The starting design was an antibody Fv set against a bacterial DUF4160 domain-containing protein, its heavy chain across the target's strands and neighbouring loops, its light chain over the N-terminus and nearby loops.

Target: MPVLCRFYGIVIRMYFQQAEHNPSHIHALYDEEMAAINIRTGEIIEGHLPPKALAMVREWIGIHRNDLLNIWKTQEFRALSPLE

Starting Fv: VH: DVQLQESGPSLVKPSQTLSLTCSVTGDSRKVLHWSWIRKFPGNRLEYMGFVNFLGGTNYNPSLKSRISITRDTSKNQYYLDLNSVTTEDTATYYCANGELSYWGQGTLVTVSA VL: DIVLTQSPATLSVTPGNSVSLSCRASQSVSDELHWYQQKSHESPRLLIKYASILASGIPSRFSGSGSGTDFTLSINSVETEDFGMYFCQQDRSWPPTFGGGTKLEIK

A model of the two together, with the target as the first chain:
């Protein structure tokens, strides 16, 4: 599963998209907890993260939303800058 | 701790549909993508496709419209259907998660007249 | 599809010696290259993820290196339980693909 970023013990990944009807999303891993998070809304689609980790992931998504949507569309995976 | 197990027939006749089931037990919340992989005689591995937690699928272009991967989340069961099989589909079939870090034990399917 | 070429096809080694296994990709896969071990009658076991990260529960005698197109799996002081097949796998580009494997056998 392609990794887009690692910061503060969080791993951000994006899986290959299917042909239709899935909302754009990333997978965030922190410790042994994992969540699928909607790129456009920042809402958790599935899973769970601790509140502090989730807040950091949402902030990071907000910074990179346009790049994430472009990667989702093109499937040309590349690393994005970590949260500062 | 996640366990995956394949089940289904070990022998299928040419032109029939190969149908397998993957049963997931343990901490199934850690699995959001369900993949099928096969190993041909001679140690060649082929990634076949996946279904995800939203019901979305993607398939290896080599399998075209012959493949269908479906799910029943209430049973934690995931299904492979491969249509119109030939002897070239003889392989050991595995189910795994999206990261390919948890694998079933594999099931040998022989396609023979 | 991205072709992964593994060499050598077979590697004979005396237990206690060190070995390196090669995987070459037909185009860049960045660090999205993973290594698996498969012993007789067993399922594949993830050894190394993302070229160099040791998977959980894998002995530290295993290590991985490389990026782009050239990758190496190293085993320091091979043990008898290490004999079997080794595969590299990429998931940078759809569909994911595997190398043809290297058989590690006792000399």
């Amino acid at each position: 599963m392609p990794v887009l970023c690692r910061f503060y013990g969080i791993v951000i990944r994006m899986y290959f998209q299917q042909a239709e009807h899935n909302p754009s999303h990333i997978h965030a891993l922190y410790d042994e907890e994992m969540a699928a998070i909607n790129i456009r809304t920042g809402e958790i689609i599935e899973g769970h993260l601790p509140p502090k980790a989730l807040a950091m992931v949402r902030e990071w998504i907000g910074i990179h939303r346009n790049d994430l949507l472009n990667i989702w569309k093109t499937q040309e995976f590349r690393a994005l800058s970590p949260l500062e | 701790d996640v366990q995956l197990q394949e089940s289904g027939p070990s022998l299928v006749k040419p032109s029939q549909t190969l149908s397998l089931t993957c049963s997931v037990t343990g901490d199934s919340r850690k699995v959001l993508h369900w993949s099928w992989i096969r190993k041909f005689p001679g140690n060649r591995l082929e990634y076949m496709g996946f279904v995800n937690f939203l019901g979305g699928t993607n398939y290896n272009p080599s399998l075209k419209s012959r493949i269908s991967i479906t799910r029943d989340t209430s049973k934690n069961q995931y299904y492979l259907d491969l249509n119109s099989v030939t002897t070239e589909d003889t392989a050991t079939y595995y189910c795994a998660n999206g990261e390919l870090s948890y694998w079933g034990q594999g099931t040998l399917v022989t396609v023979s007249a | 599809d991205i072709v992964l070429t593994q060499s050598p096809a077979t590697l004979s080694v005396t237990p206690g010696n060190s070995v390196s296994l090669s995987c070459r990709a037909s185009q860049s896969v960045s660090d999205e290259l993973h290594w698996y071990q498969q012993k007789s009658h067993e399922s594949p076991r993830l050894l190394i993820k993302y070229a160099s990260i040791l998977a959980s529960g894998i002995p530290s005698r295993f290590s991985g290196s490389g990026s782009g197109t050239d990758f190496t799996l190293s085993i320091n002081s091979v043990e008898t339980e290490d004999f079997g097949m080794y595969f590299c796998q990429q998931d940078r580009s759809w569909p994911p693909t595997f190398g043809g494997g290297t058989k590690l056998e006792i000399k």

Numbering is sequential along each chain; H: and L: mark the antibody's heavy and light chains, and unprefixed residues are the target's. H:Phe53 lay against His25, Ala36, Ile45 and Glu46, H:His33 against Tyr15 and His27, and H:Glu99 formed a salt bridge with Arg13. The light chain hydrogen-bonded to the backbone of Met1 and Val3 and gathered its third CDR around Phe16. All structures and outcomes here were computed by prediction, and none was measured.

The first trial combined H:L32Y and L:R92W. Judged against the start, the variant's predicted hold on the target was firmer. H:Leu32 had touched only His27, whereas the tyrosine also reached Met34, Ala36 and Glu46, hydrogen-bonding to the backbone of Met34 and Glu46. L:Trp92 gave up the arginine's bond to the Phe77 backbone but spread across Pro2, Phe77 and Arg78. Either aromatic could have supplied the gain, and both entered the baseline, the best design so far and the parent of each new trial.

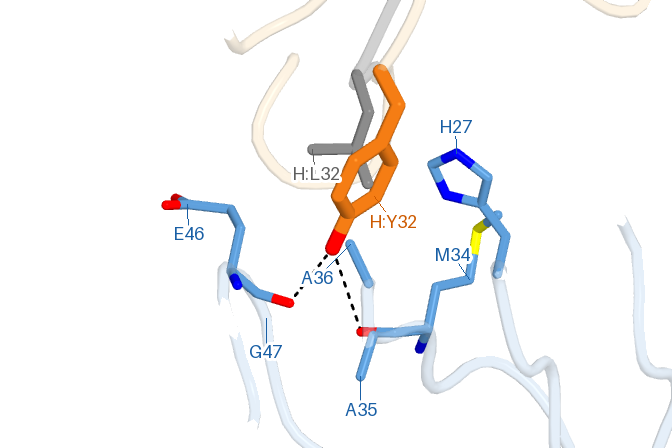
H:L32Y beside His27, Met34, Ala36 and Glu46, with the old side chain gray, the new one orange and target residues blue. Here and below, any dashes link polar atoms that lie close in one sampled model; the discussion ignores those that don't recur across predictions.

For H:E99K, the call was that predicted binding fell sharply. The glutamate had paired with Arg13, and with lysine there the complex could not be placed reliably. The likely cause was a positive charge facing another positive charge.

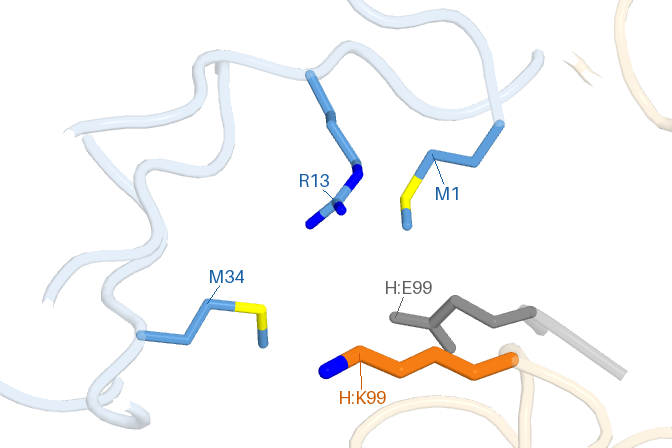
H:E99K with Met1, Arg13 and Met34.

The L:W92F variant, built from the baseline, was modelled as neither a stronger nor a weaker binder. Phenylalanine kept Phe77 but lost Pro2 and Arg78, suggesting that the indole's extra reach added little. The tryptophan stayed.

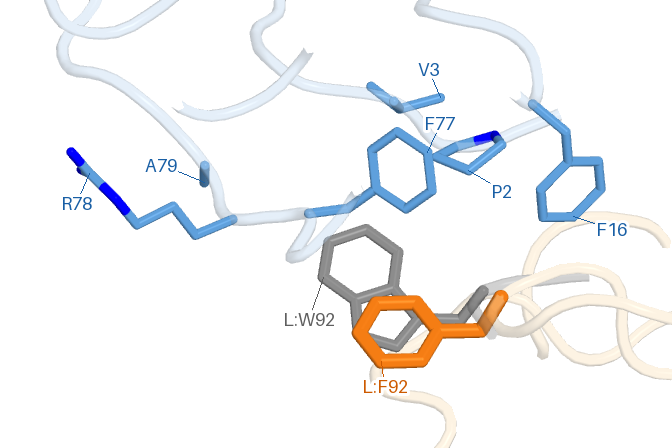
L:W92F with Pro2, Phe77 and Arg78.

With H:E99D and L:Y50F together, the Fv was expected to bind less strongly than the baseline. Aspartate still paired with Arg13, while L:Phe50 stayed against Val3 but, lacking the hydroxyl, lost the bond to the Met1 backbone. That bond is a plausible cause, though the shorter acid may also have carried a cost.

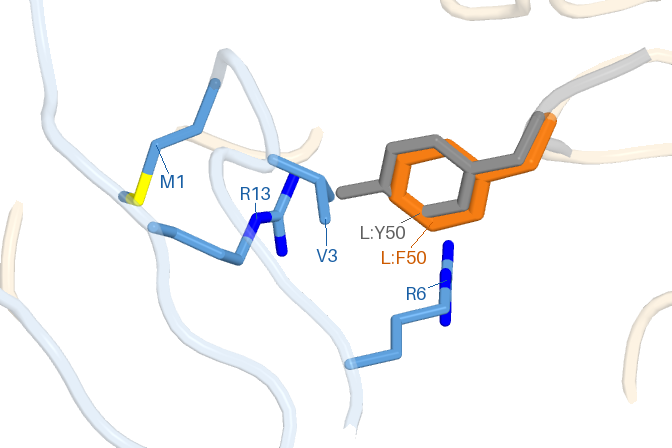
L:Y50F with Met1, Val3, Arg6 and Arg13.

Against the baseline, H:H33P loosened the predicted hold. Proline kept Tyr15 but lost His27. Nearby, H:Tyr32 lost His27 and its bond to the Met34 backbone, and H:Lys30 its bond to the backbone of target Glu32. Proline's constrained backbone probably disturbed the loop as a whole.

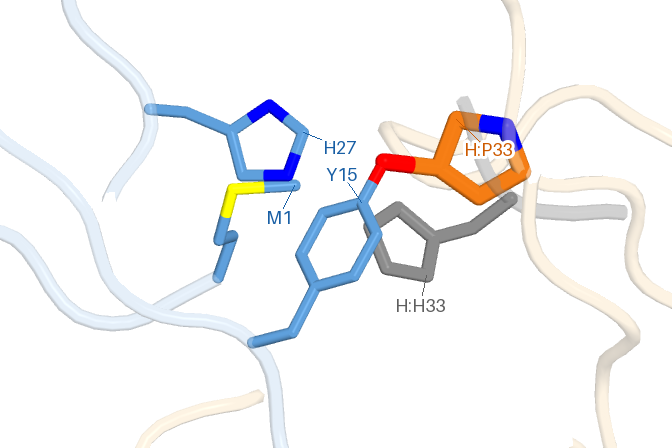
H:H33P with Met1, Tyr15 and His27.

The call for L:E32L was a large drop in computed binding. The glutamate had rested against Pro2 and hydrogen-bonded to the Val3 backbone; the leucine variant gave no trustworthy binding arrangement. Exposed backbone at the N-terminus presumably favors a polar neighbour.

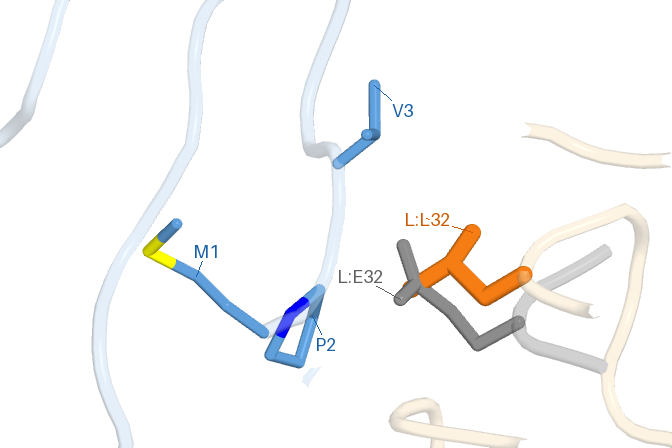
L:E32L with Met1, Pro2 and Val3.

Made from the baseline, L:W94S was predicted to be the stronger binder and was carried forward. Serine touched Phe16 as tryptophan had, and H:Tyr47 lost its hydrogen bond to Tyr15, so the contacts do not explain the gain. Perhaps the bulky indole had crowded this part of the interface.

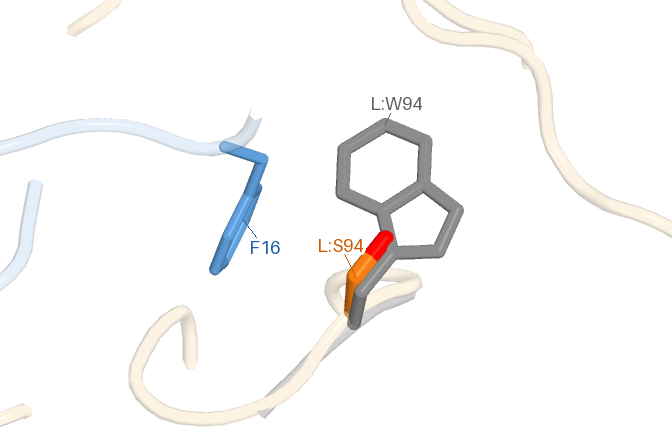
L:W94S beside Phe16.

The next trial joined H:G56N, H:G98E and L:S94Q, and the variant was modelled as binding less strongly than the new baseline. H:Asn56 gained a hydrogen bond to Asn22 and L:Gln94 one to Gln75, but H:Asn52 lost its bond to Asn22 and H:Leu54 its contact there. H:Glu98 touched Met1 in place of glycine's backbone bond to Tyr15. New contacts thus came at the expense of old ones, with no single swap identifiable as the cause.

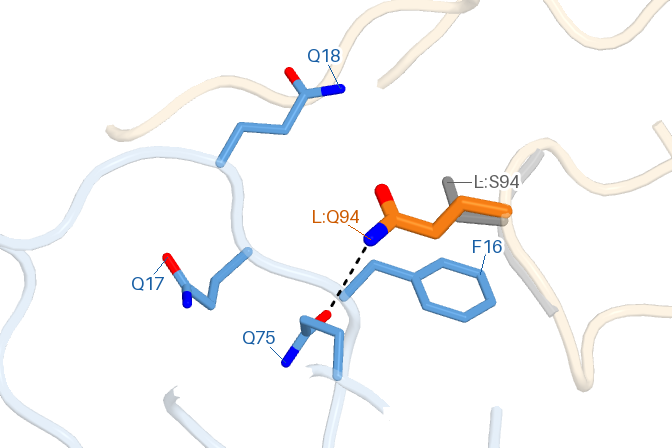
L:S94Q with Phe16, Gln17, Gln18 and Gln75.

With L:E32D, the predicted hold was neither firmer nor looser, and the baseline stood. The shorter acid lost the backbone bonds to Met1 and Val3 and only grazed the N-terminus. Tyr15 meanwhile exchanged its hydrogen bond with H:Gly98 for one with L:Asp91. Set beside the leucine result, this suggests that charge or polarity mattered more than those particular bonds.

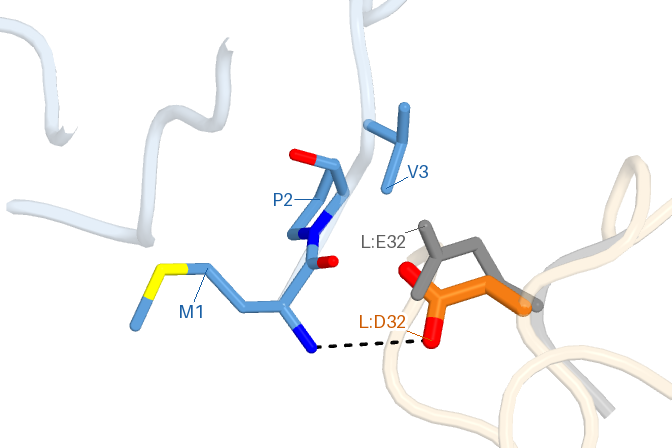
L:E32D with Met1, Pro2 and Val3.

For H:S101H paired with L:E32D, computed binding was flat, and neither swap was kept. Neither serine nor histidine at H:101 made lasting contact with the target. The aspartate behaved much as before, with the same exchange at Tyr15, although L:Asp91 also lost its contact with Phe16.

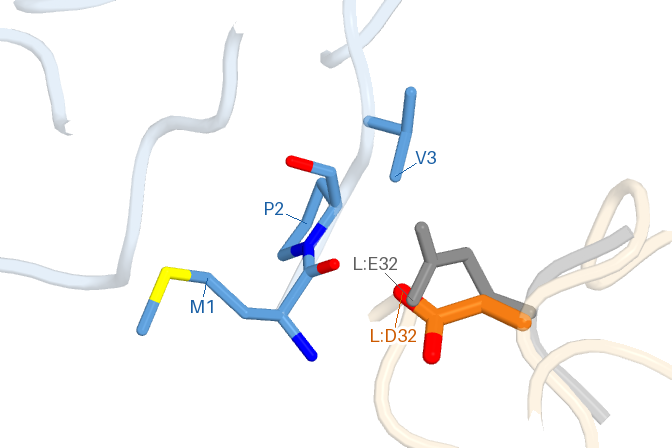
L:E32D beside the target's Met1, Pro2 and Val3.

H:L100Y, built on the same baseline, was predicted to be about an equal binder and was not retained. Leucine had made no stable contact, and tyrosine merely brushed Tyr15, apparently too little to matter alone.

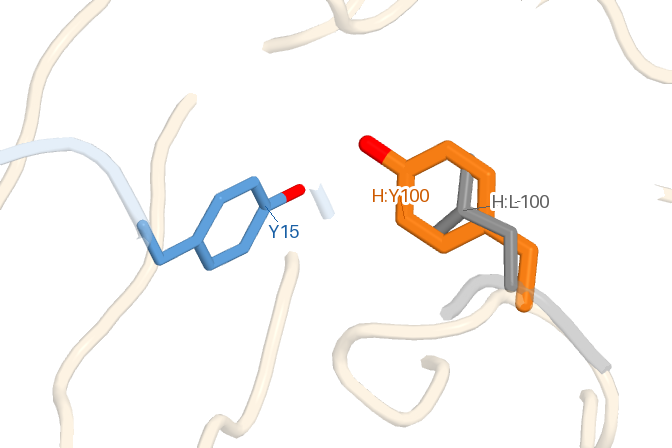
H:L100Y beside Tyr15.

The variant carrying H:Y32L and H:H33L was expected to bind less strongly than the baseline. H:Leu32 touched His27, Met34 and Glu46 but could not supply tyrosine's hydrogen bonds, and H:Leu33 kept Tyr15 without His27. H:Phe53 also lost His27, and the bonds from H:Lys30 to target Glu32 and H:Gly98 to Tyr15 disappeared. Hydrophobic contact alone seemed insufficient for this pair of positions.

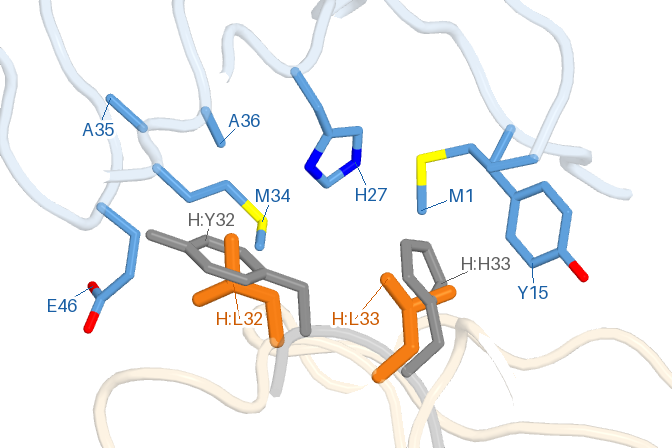
H:Y32L and H:H33L with Tyr15, His27, Met34 and Glu46.

Together, H:Y59W, H:G98A and L:S93A left the modelled hold far looser. H:Trp59 lost the backbone bond that tyrosine had made to Gln18, H:Ala98 touched Tyr15 without glycine's hydrogen bond, and H:His33 lost His27. L:93 only skimmed Phe16 either way. The heavy-chain swaps look the likelier causes, but the H:Gly98 bond had been lost before without penalty when L:Asp91 took over.

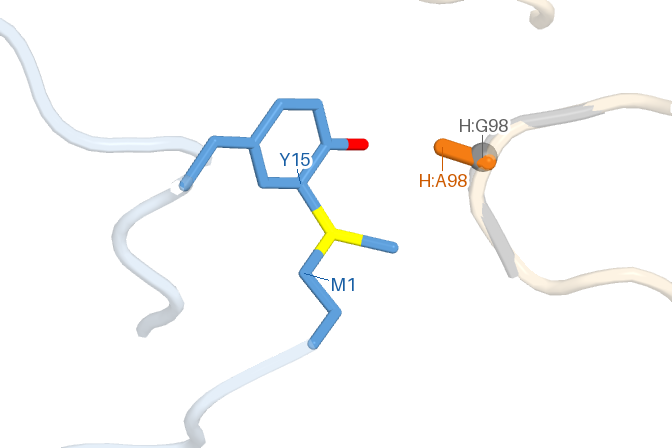
H:G98A with Met1 and Tyr15.

For H:H33F, H:N52D and L:S94W, predicted binding was down steeply. H:Phe33 kept Tyr15 and His27 and added Met1, H:Asp52 still bonded to Asn22 and touched Gln18, and L:Trp94 met Phe16. However, H:Tyr32 lost Ala36 and its bond to the Glu46 backbone, perhaps displaced by its larger neighbour. The trial also reversed the favorable serine swap, so the cost may have been shared.

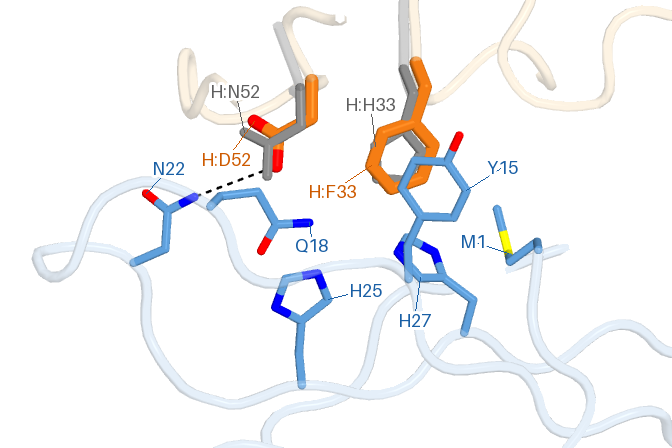
H:H33F and H:N52D with Tyr15, Gln18, Asn22 and His27.

H:L100Y, H:S101H and L:E32D were then built into one variant, which was the stronger predicted binder and became the baseline. H:Tyr100 brushed Tyr15, H:His101 had no lasting partner, and L:Asp32 grazed Met1 and Pro2. L:Asp91 again replaced H:Gly98 in bonding to Tyr15 and let go of Phe16. All of this had appeared in the neutral trials, so the contacts leave the gain unexplained; small effects may have added up.

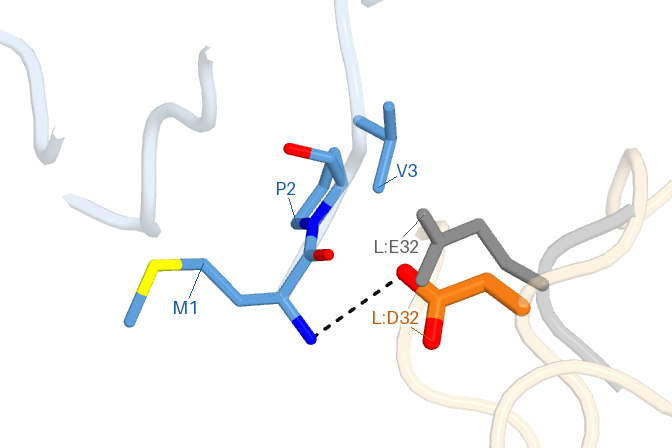
L:E32D near Met1, Pro2 and Val3.

The L:S94A variant was computed to bind about as strongly as this baseline, so serine stayed. Alanine kept the contact with Phe16, suggesting that small size mattered more here than the hydroxyl.

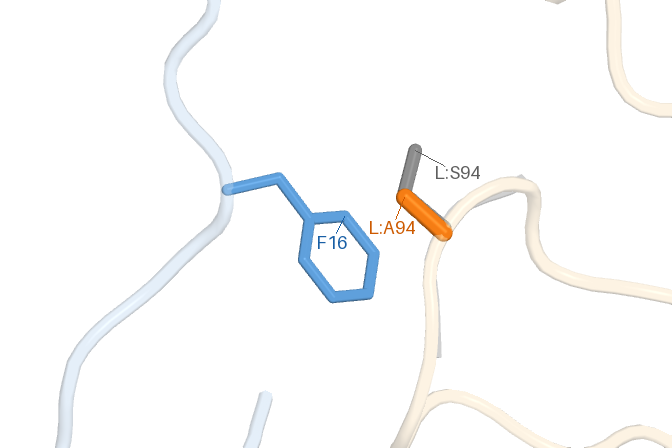
L:S94A beside Phe16.

Judged against the baseline, H:F53R with L:D91L and L:W92F had a far looser predicted hold. H:Arg53 formed a salt bridge with Glu46 but abandoned His25, His27, Ala36 and Ile45. L:Leu91 lost the hydrogen bonds to Met1 and Tyr15, and L:Phe92 kept only Phe77. H:Lys30 and H:Tyr32 also lost contacts, although H:Leu54 reached Ile45 and H:Gly98 regained Tyr15. Since L:W92F alone had been neutral, suspicion falls on the other two swaps.

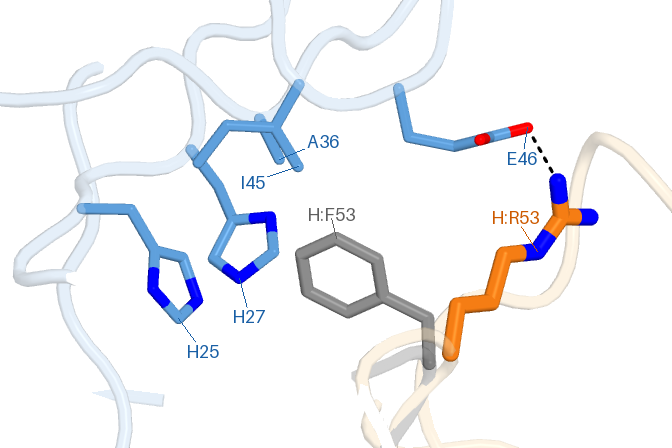
H:F53R with His25, His27, Ala36, Ile45 and Glu46.

For L:P96A, the call was that modelled binding went down. Proline had sat against Phe16, which alanine scarcely reached, and a new contact between H:Asn58 and Phe16 apparently did not compensate. The proline ring probably provided both surface and loop rigidity.

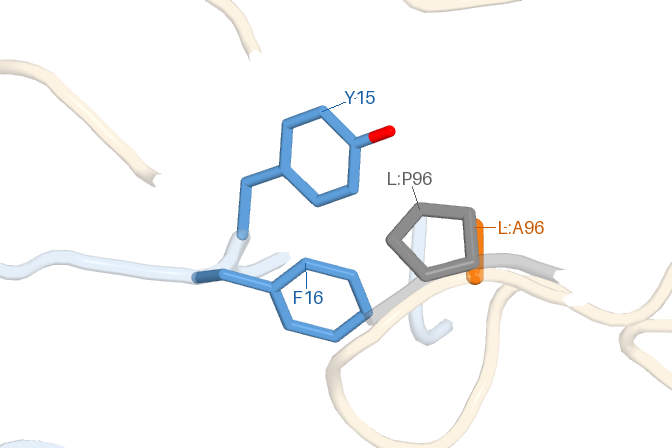
L:P96A with Tyr15 and Phe16.

The best design overall therefore carried H:L32Y, H:L100Y, H:S101H, L:E32D, L:R92W and L:W94S. It was predicted to bind far better than the start, with a confidently modelled interface.

Final Fv: VH: DVQLQESGPSLVKPSQTLSLTCSVTGDSRKVYHWSWIRKFPGNRLEYMGFVNFLGGTNYNPSLKSRISITRDTSKNQYYLDLNSVTTEDTATYYCANGEYHYWGQGTLVTVSA VL: DIVLTQSPATLSVTPGNSVSLSCRASQSVSDDLHWYQQKSHESPRLLIKYASILASGIPSRFSGSGSGTDFTLSINSVETEDFGMYFCQQDWSSPPTFGGGTKLEIK

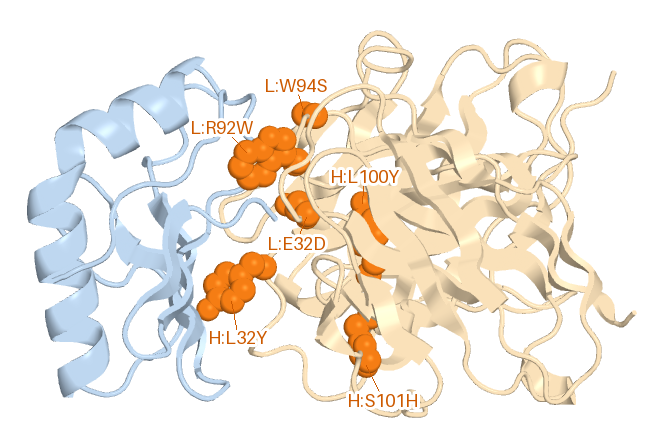
The final complex, with the target pale blue, the binder pale orange and side chains that differ from the start as orange spheres.

For this target, the predictions favor aromatic residues over the strands: tyrosine at H:32, able to bond to the Met34 and Glu46 backbone, histidine at H:33 against Tyr15 and His27, and phenylalanine at H:53. They favor glutamate at H:99 opposite Arg13, and polar groups around the N-terminus, namely an acid of either length at L:32, tyrosine at L:50 and aspartate at L:91. Phe16 is best met by a small residue at L:94 and proline at L:96, and Phe77 by an aromatic at L:92. The preferences at H:32, H:53, L:50 and L:91, and for an aromatic over arginine at L:92, rest on combined swaps and are less certain, while H:Tyr100 and H:His101 gave a gain only jointly with L:Asp32.

The predictions argue most directly against lysine facing Arg13, leucine at L:32, proline at H:33, tryptophan at L:94 and trimming L:Pro96 to alanine. They also caution against gaining a new hydrogen bond or salt bridge at the price of the contacts around it.